User: The target is peptidyl-tRNA hydrolase from Pterygota, the winged insects, or possibly one domain of it.

Target sequence: MLFFSKPLKLVVVIRVDLKLTKGKTASQAAHAAVSCFKKALDTKESVAMKWFNLGQPKIVLKVDTEDEIMNLRQKAIDSDLVTALIRDAGRTQIASNTVTCLGIGPDYDEKIDAIVKDLKLL

Starting antibody Fv: VH: EVQLVESGGGLVQPGGSLRLSCVASGFTFSGSPMNWVRQAPGKGLEWLSYISRNSLEIYYADSVKGRFTISRDNAKNSMYLQMNSLRAEDTAVYYCVRAVIRRLPSLVAQNLESWGQGTLVTVSS VL: DIVMTQSPLSLPVTPGEPASISCRSSQSLVFDDYNILDWYLQKPGQSPQLLIYLASNRLSGVPDRFSGSGSGTDFTLKISRVEAEDVGVYYCMQFYESRTFGQGTRLEIK

Where is the site?

Advisor: It combines the N-terminal loop, Met1 to Pro7, with helical Met49, Phe52, Asn53 and Leu54 and loop residues Gly55 and Pro57. Target residues have no prefix; H: and L: mark the antibody's heavy and light chains, each numbered sequentially. All structures and binding effects here are computed predictions, not experimental findings.

User: What do H:Arg103Ile, H:Gln110Leu and L:Ser98Phe do together?

Advisor: The variant falls far behind in the prediction. Originally, H:Arg103 rests against Pro57, H:Gln110 meets Phe3 and Leu54, and L:Ser98 grazes Phe3. No reliable pose remains to show which mutation is responsible.

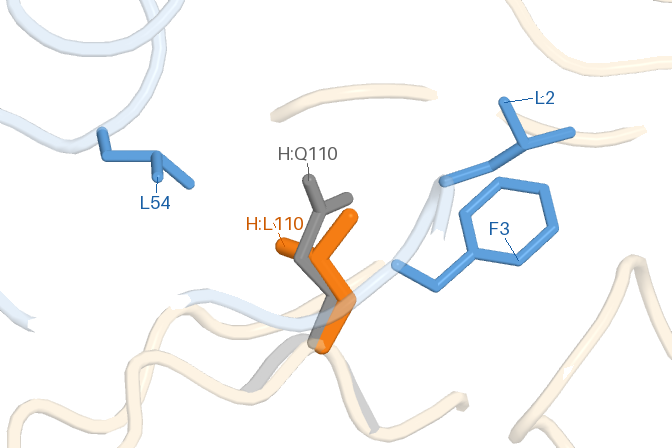
H:Gln110Leu near Phe3 and Leu54, overlaid on the earlier pose, with the old side chain gray, the new orange and the target blue. Here and below, any dashes link polar atoms that lie close in one sampled model; some don't hold up in repeat predictions, and the text doesn't count them.

User: And H:Tyr50Asp, H:Leu56Ile and L:Ser98Pro?

Advisor: They underperform badly in silico, leaving the pose uncertain. H:Tyr50 and L:Ser98 border Phe3, while H:Leu56 touches Met49. Placing a charge beside Phe3's ring may be costly, though it is not tested alone.

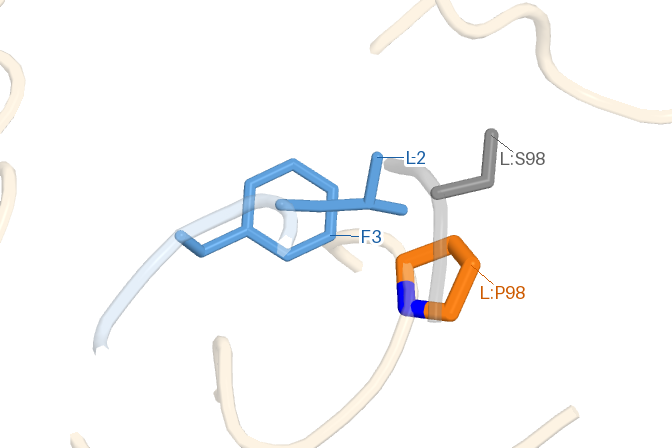
L:Ser98Pro beside Leu2 and Phe3.

User: What about H:Tyr59Ile alone?

Advisor: It is predicted to be harmless. This CDR-H2 tyrosine leans on Leu2, whereas isoleucine makes no stable contact, suggesting that interaction matters little. The starting design stays.

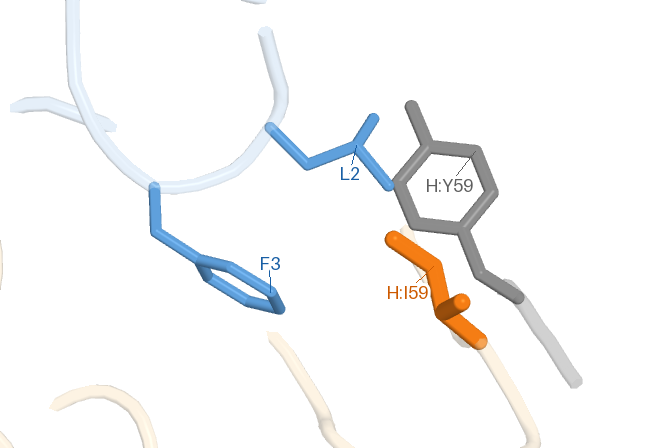
H:Tyr59Ile near Leu2 and Phe3.

User: How about H:Ser106Gly with H:Gln110Leu, in CDR-H3?

Advisor: The pair comes out ahead in the prediction, and this becomes the best design so far. H:Leu110 keeps glutamine's backbone hydrogen bond and packing with Phe3 but lets go of Leu54. H:Gly106, like serine, only skims Ser5 to Pro7, while L:Asp32 gains a salt bridge to Lys6. Nonpolar leucine plausibly suits Phe3, but neither mutation can be credited separately.

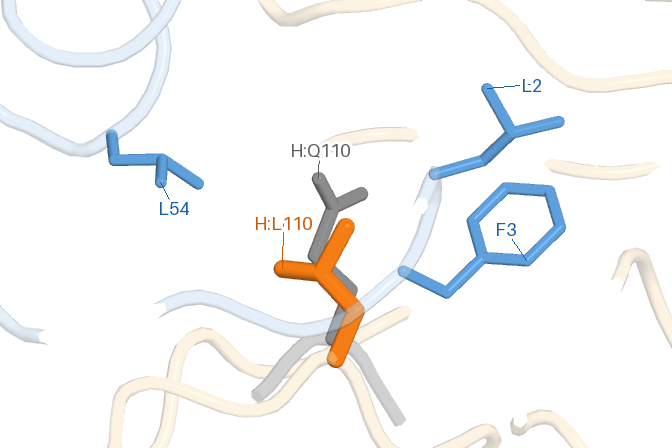
H:Gln110Leu among Leu2, Phe3 and Leu54.

User: From there, what does H:Leu110Phe do?

Advisor: It gives a poorer predicted binder, so leucine stays. Phenylalanine holds Phe3 and also reaches Leu54, but H:Glu57 loses Asn53. The larger ring may nudge the neighboring contacts out of place.

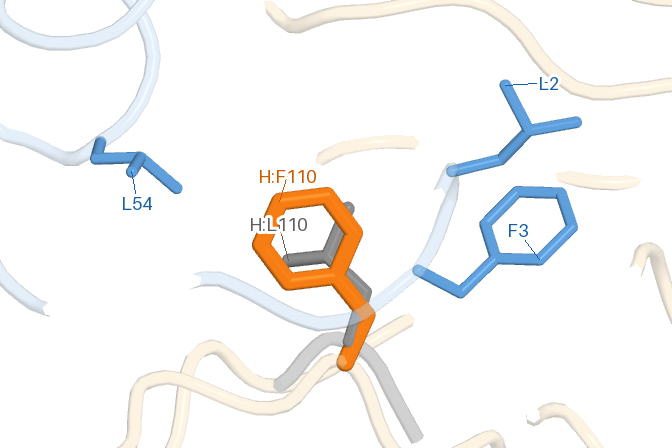
H:Leu110Phe with Leu2, Phe3 and Leu54.

User: And H:Tyr59Trp, H:Leu107His and H:Leu110Phe together?

Advisor: This step is predicted to be very harmful. The original residues cover Leu2, Phe3 and Phe4; the variant has no dependable pose. Crowding, or polar histidine beside Phe4, might contribute.

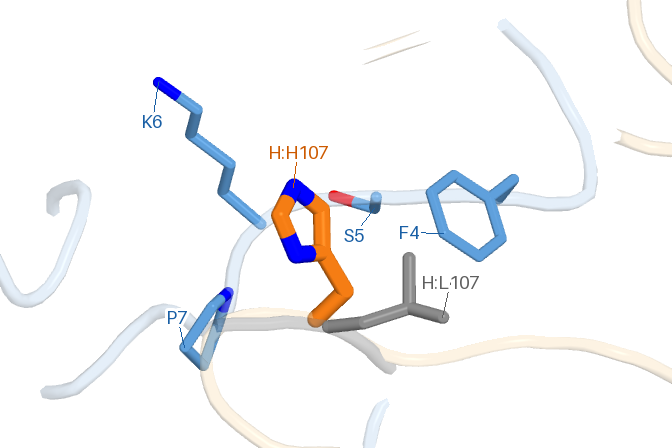
H:Leu107His beside Phe4 through Pro7.

User: What happens with H:Leu56Asn?

Advisor: It outperforms in silico and is carried forward. This CDR-H2 asparagine retains leucine's contact with Met49 and adds a hydrogen bond to Asn53, although H:Asn54 loses its own bond to Asn53 and H:Glu57 its packing there. An amide, able to donate and accept hydrogen bonds, seems well matched to this partly polar helix face.

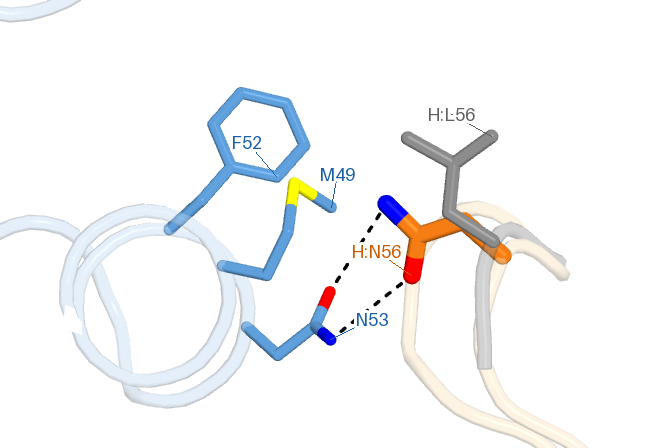
H:Leu56Asn facing Met49, Phe52 and Asn53.

User: What about H:Leu110Tyr with L:Ile36Phe?

Advisor: The result is a much poorer predicted binder. H:Tyr110 keeps Phe3 and adds Leu54, and L:Phe36 still touches Phe4, but H:Arg103 loses Pro57 and L:Phe95 loses Phe4. The added bulk may disturb the fit.

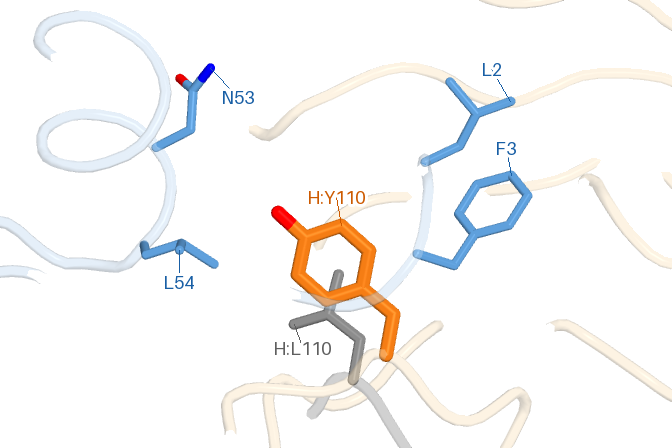
H:Leu110Tyr near Phe3, Asn53 and Leu54.

User: And H:Leu110Glu, L:Phe95Tyr and L:Ser98Gly?

Advisor: They land far behind in the prediction. H:Glu110 preserves the Phe3 contacts, L:Tyr95 keeps Phe3 but drops Phe4, and L:Gly98 forms a backbone hydrogen bond with Met1. A carboxylate against Phe3 is a plausible liability, since burying charge costs hydration.

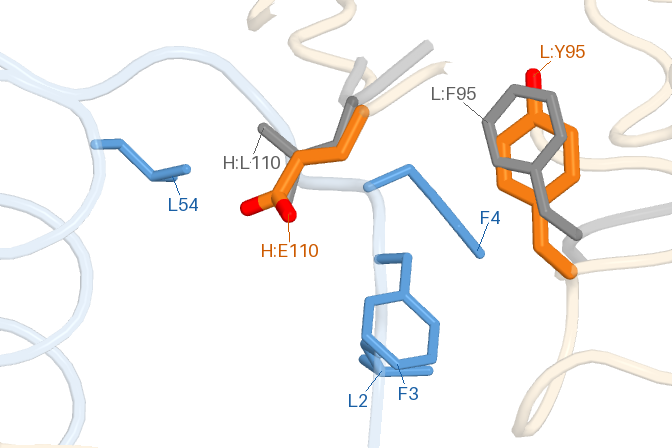
H:Leu110Glu and L:Phe95Tyr around Phe3 and Phe4.

User: How do H:Tyr50Ala, H:Arg53His and H:Gly106Tyr fare?

Advisor: The combination underperforms in silico. H:Ala50 touches Leu2 instead of Phe3, H:His53 settles against Phe52 and Asn53, and H:Tyr106 stays peripheral. H:Tyr59 loses Phe3 and L:Phe95 loses Phe4. Fresh contacts with Met1 and Leu2 apparently do not compensate for exposing those rings.

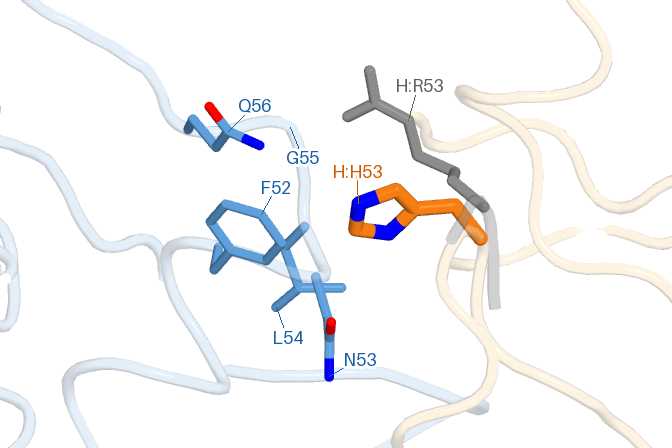
H:Arg53His alongside Phe52 through Gln56.

User: What about H:Arg53Leu, L:Tyr96Phe and L:Ser98Gly?

Advisor: They make a better predicted binder, now the best design so far. H:Leu53, like arginine, only brushes the helix end. In CDR-L3, L:Phe96 keeps Phe4 and L:Gly98 gains a backbone hydrogen bond to Met1, though L:Phe95 loses Phe4. Glycine's flexibility may permit that bond, but it also appeared in a variant that fell far behind, so credit remains shared.

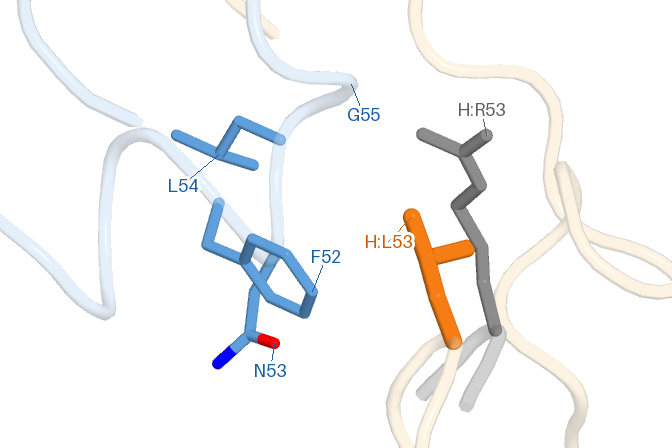
H:Arg53Leu near Phe52, Asn53 and Gly55.

User: And H:Tyr59Met?

Advisor: The prediction is essentially level, so tyrosine stays. Methionine keeps Phe3 and trades Met1 for Leu2, again suggesting that this position tolerates different hydrophobic shapes.

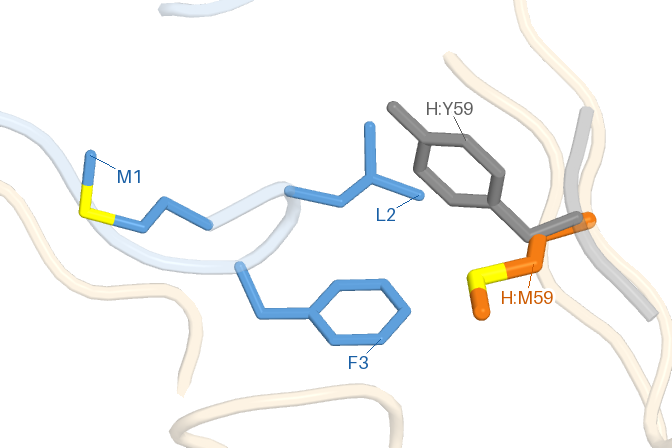
H:Tyr59Met beside Met1, Leu2 and Phe3.

User: What do H:Leu107Val, L:Asp32Glu and L:Gly98Phe do?

Advisor: Together they are predicted to be harmless, but are not kept. Shorter H:Val107 loosens its hold on Phe4, L:Glu32 preserves the Lys6 salt bridge, and L:Phe98 exchanges the Met1 bond for packing against Leu2. L:Phe31 also picks up Ser5, so gains and losses may cancel.

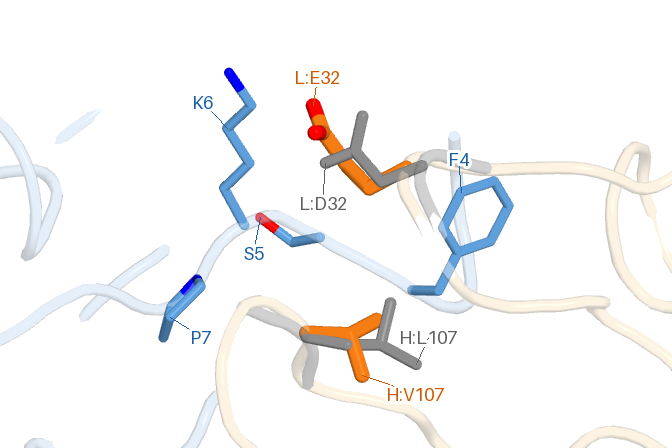
H:Leu107Val and L:Asp32Glu along Phe4 through Pro7.

User: How about H:Ser55Gly with L:Val30Leu?

Advisor: Predicted binding is about unchanged, and neither is adopted. Both positions lack lasting target contacts before and after.

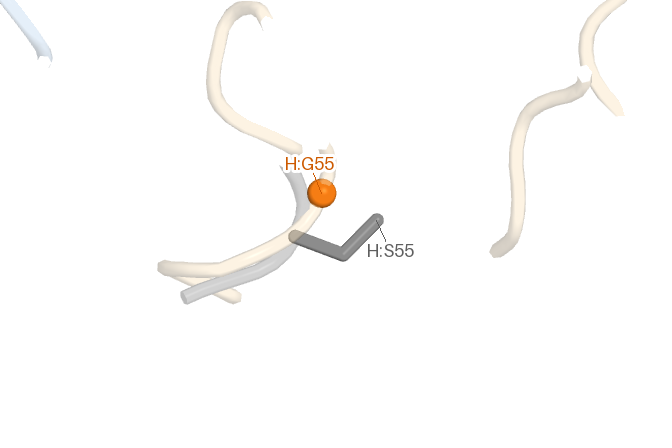
H:Ser55Gly, with no target residue close enough to draw.

User: And H:Tyr50Arg, H:Asn56Phe and H:Leu110Ile?

Advisor: This set comes out behind in the prediction. H:Arg50 and H:Ile110 retain Phe3, with arginine adding a hydrogen bond to Leu2's backbone, but H:Tyr59 loses Phe3. H:Phe56 keeps Met49 yet cannot hydrogen-bond to Asn53, which may explain part of the decline.

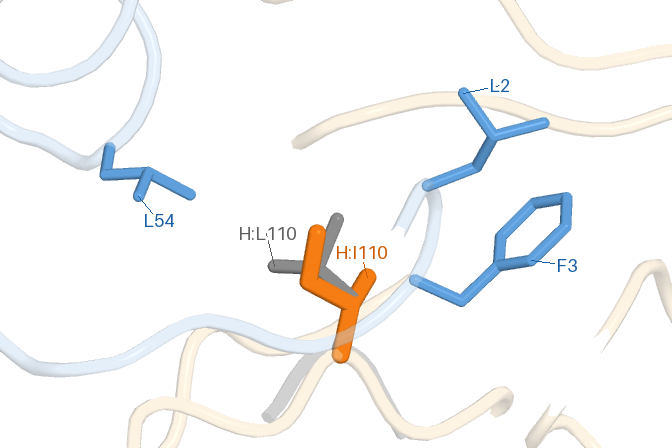
H:Leu110Ile near Leu2, Phe3 and Leu54.

User: What about H:Asn56Ile with H:Leu107Met?

Advisor: The pair is predicted to be harmful. H:Ile56 touches Met49 and Phe52 but gives up the Asn53 hydrogen bond, which passes to H:Asn54. H:Met107 keeps Phe4, while H:Val108 loses Leu54. This fits a preference for H:Asn56 without isolating it.

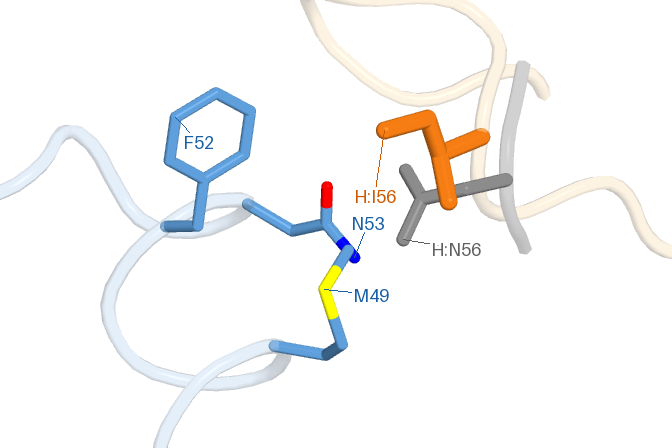
H:Asn56Ile facing Met49, Phe52 and Asn53.

User: And L:Asp32Glu, L:Phe95Leu and L:Arg99Met?

Advisor: They underperform in silico. L:Glu32 keeps the Lys6 salt bridge, and L:Leu95 and L:Met99 still meet Phe3. Despite new contacts elsewhere, framework H:Trp47 loses Phe3 and H:Val108 loses Pro7, so the loop may sit less snugly.

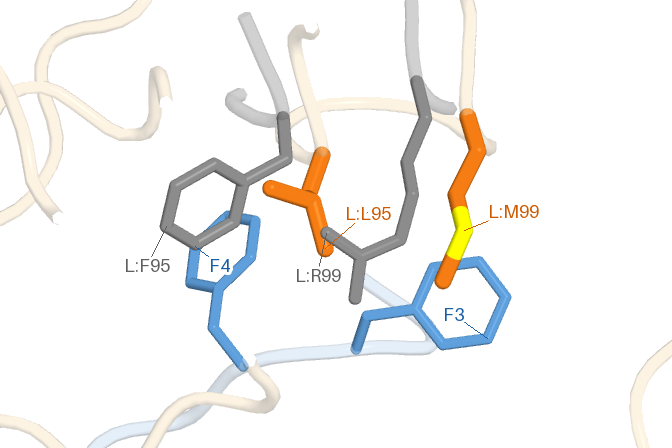
L:Phe95Leu and L:Arg99Met beside Phe3 and Phe4.

User: Which design is best overall?

Advisor: The one carrying H:Arg53Leu, H:Leu56Asn, H:Ser106Gly, H:Gln110Leu, L:Tyr96Phe and L:Ser98Gly. It is a far better predicted binder than the start, with a confidently modelled interface.

Its sequence: VH: EVQLVESGGGLVQPGGSLRLSCVASGFTFSGSPMNWVRQAPGKGLEWLSYISLNSNEIYYADSVKGRFTISRDNAKNSMYLQMNSLRAEDTAVYYCVRAVIRRLPGLVALNLESWGQGTLVTVSS VL: DIVMTQSPLSLPVTPGEPASISCRSSQSLVFDDYNILDWYLQKPGQSPQLLIYLASNRLSGVPDRFSGSGSGTDFTLKISRVEAEDVGVYYCMQFFEGRTFGQGTRLEIK

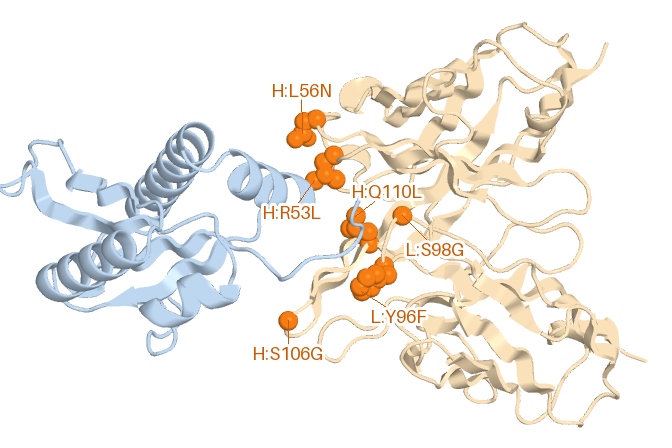
The final complex, with the target pale blue, the binder pale orange and the mutated side chains as orange spheres.

User: What does this target want from a binder?

Advisor: The predictions favor largely hydrophobic enclosures for its N-terminal phenylalanines. Phe3 sits among H:Trp47, H:Tyr50, H:Leu110, L:Phe95 and L:Arg99; Phe4 among H:Leu107, L:Phe31, L:Ile36 and L:Phe96. Backbone hydrogen bonds from H:Leu110, H:Val108 and L:Gly98 pin the loop, and an acidic side chain at L:32 pairs with Lys6.

On the helix, they favor a small amide at H:56 for Asn53, with H:Ile101 and H:Val108 covering Leu54 and H:Arg103 reaching Pro57. H:59 accepts isoleucine or methionine without gain.

They argue against aromatic bulk at H:110 and, less certainly because those mutations came in groups, against acidic residues beside Phe3, replacing H:Tyr50, or returning H:56 to a hydrophobic side chain.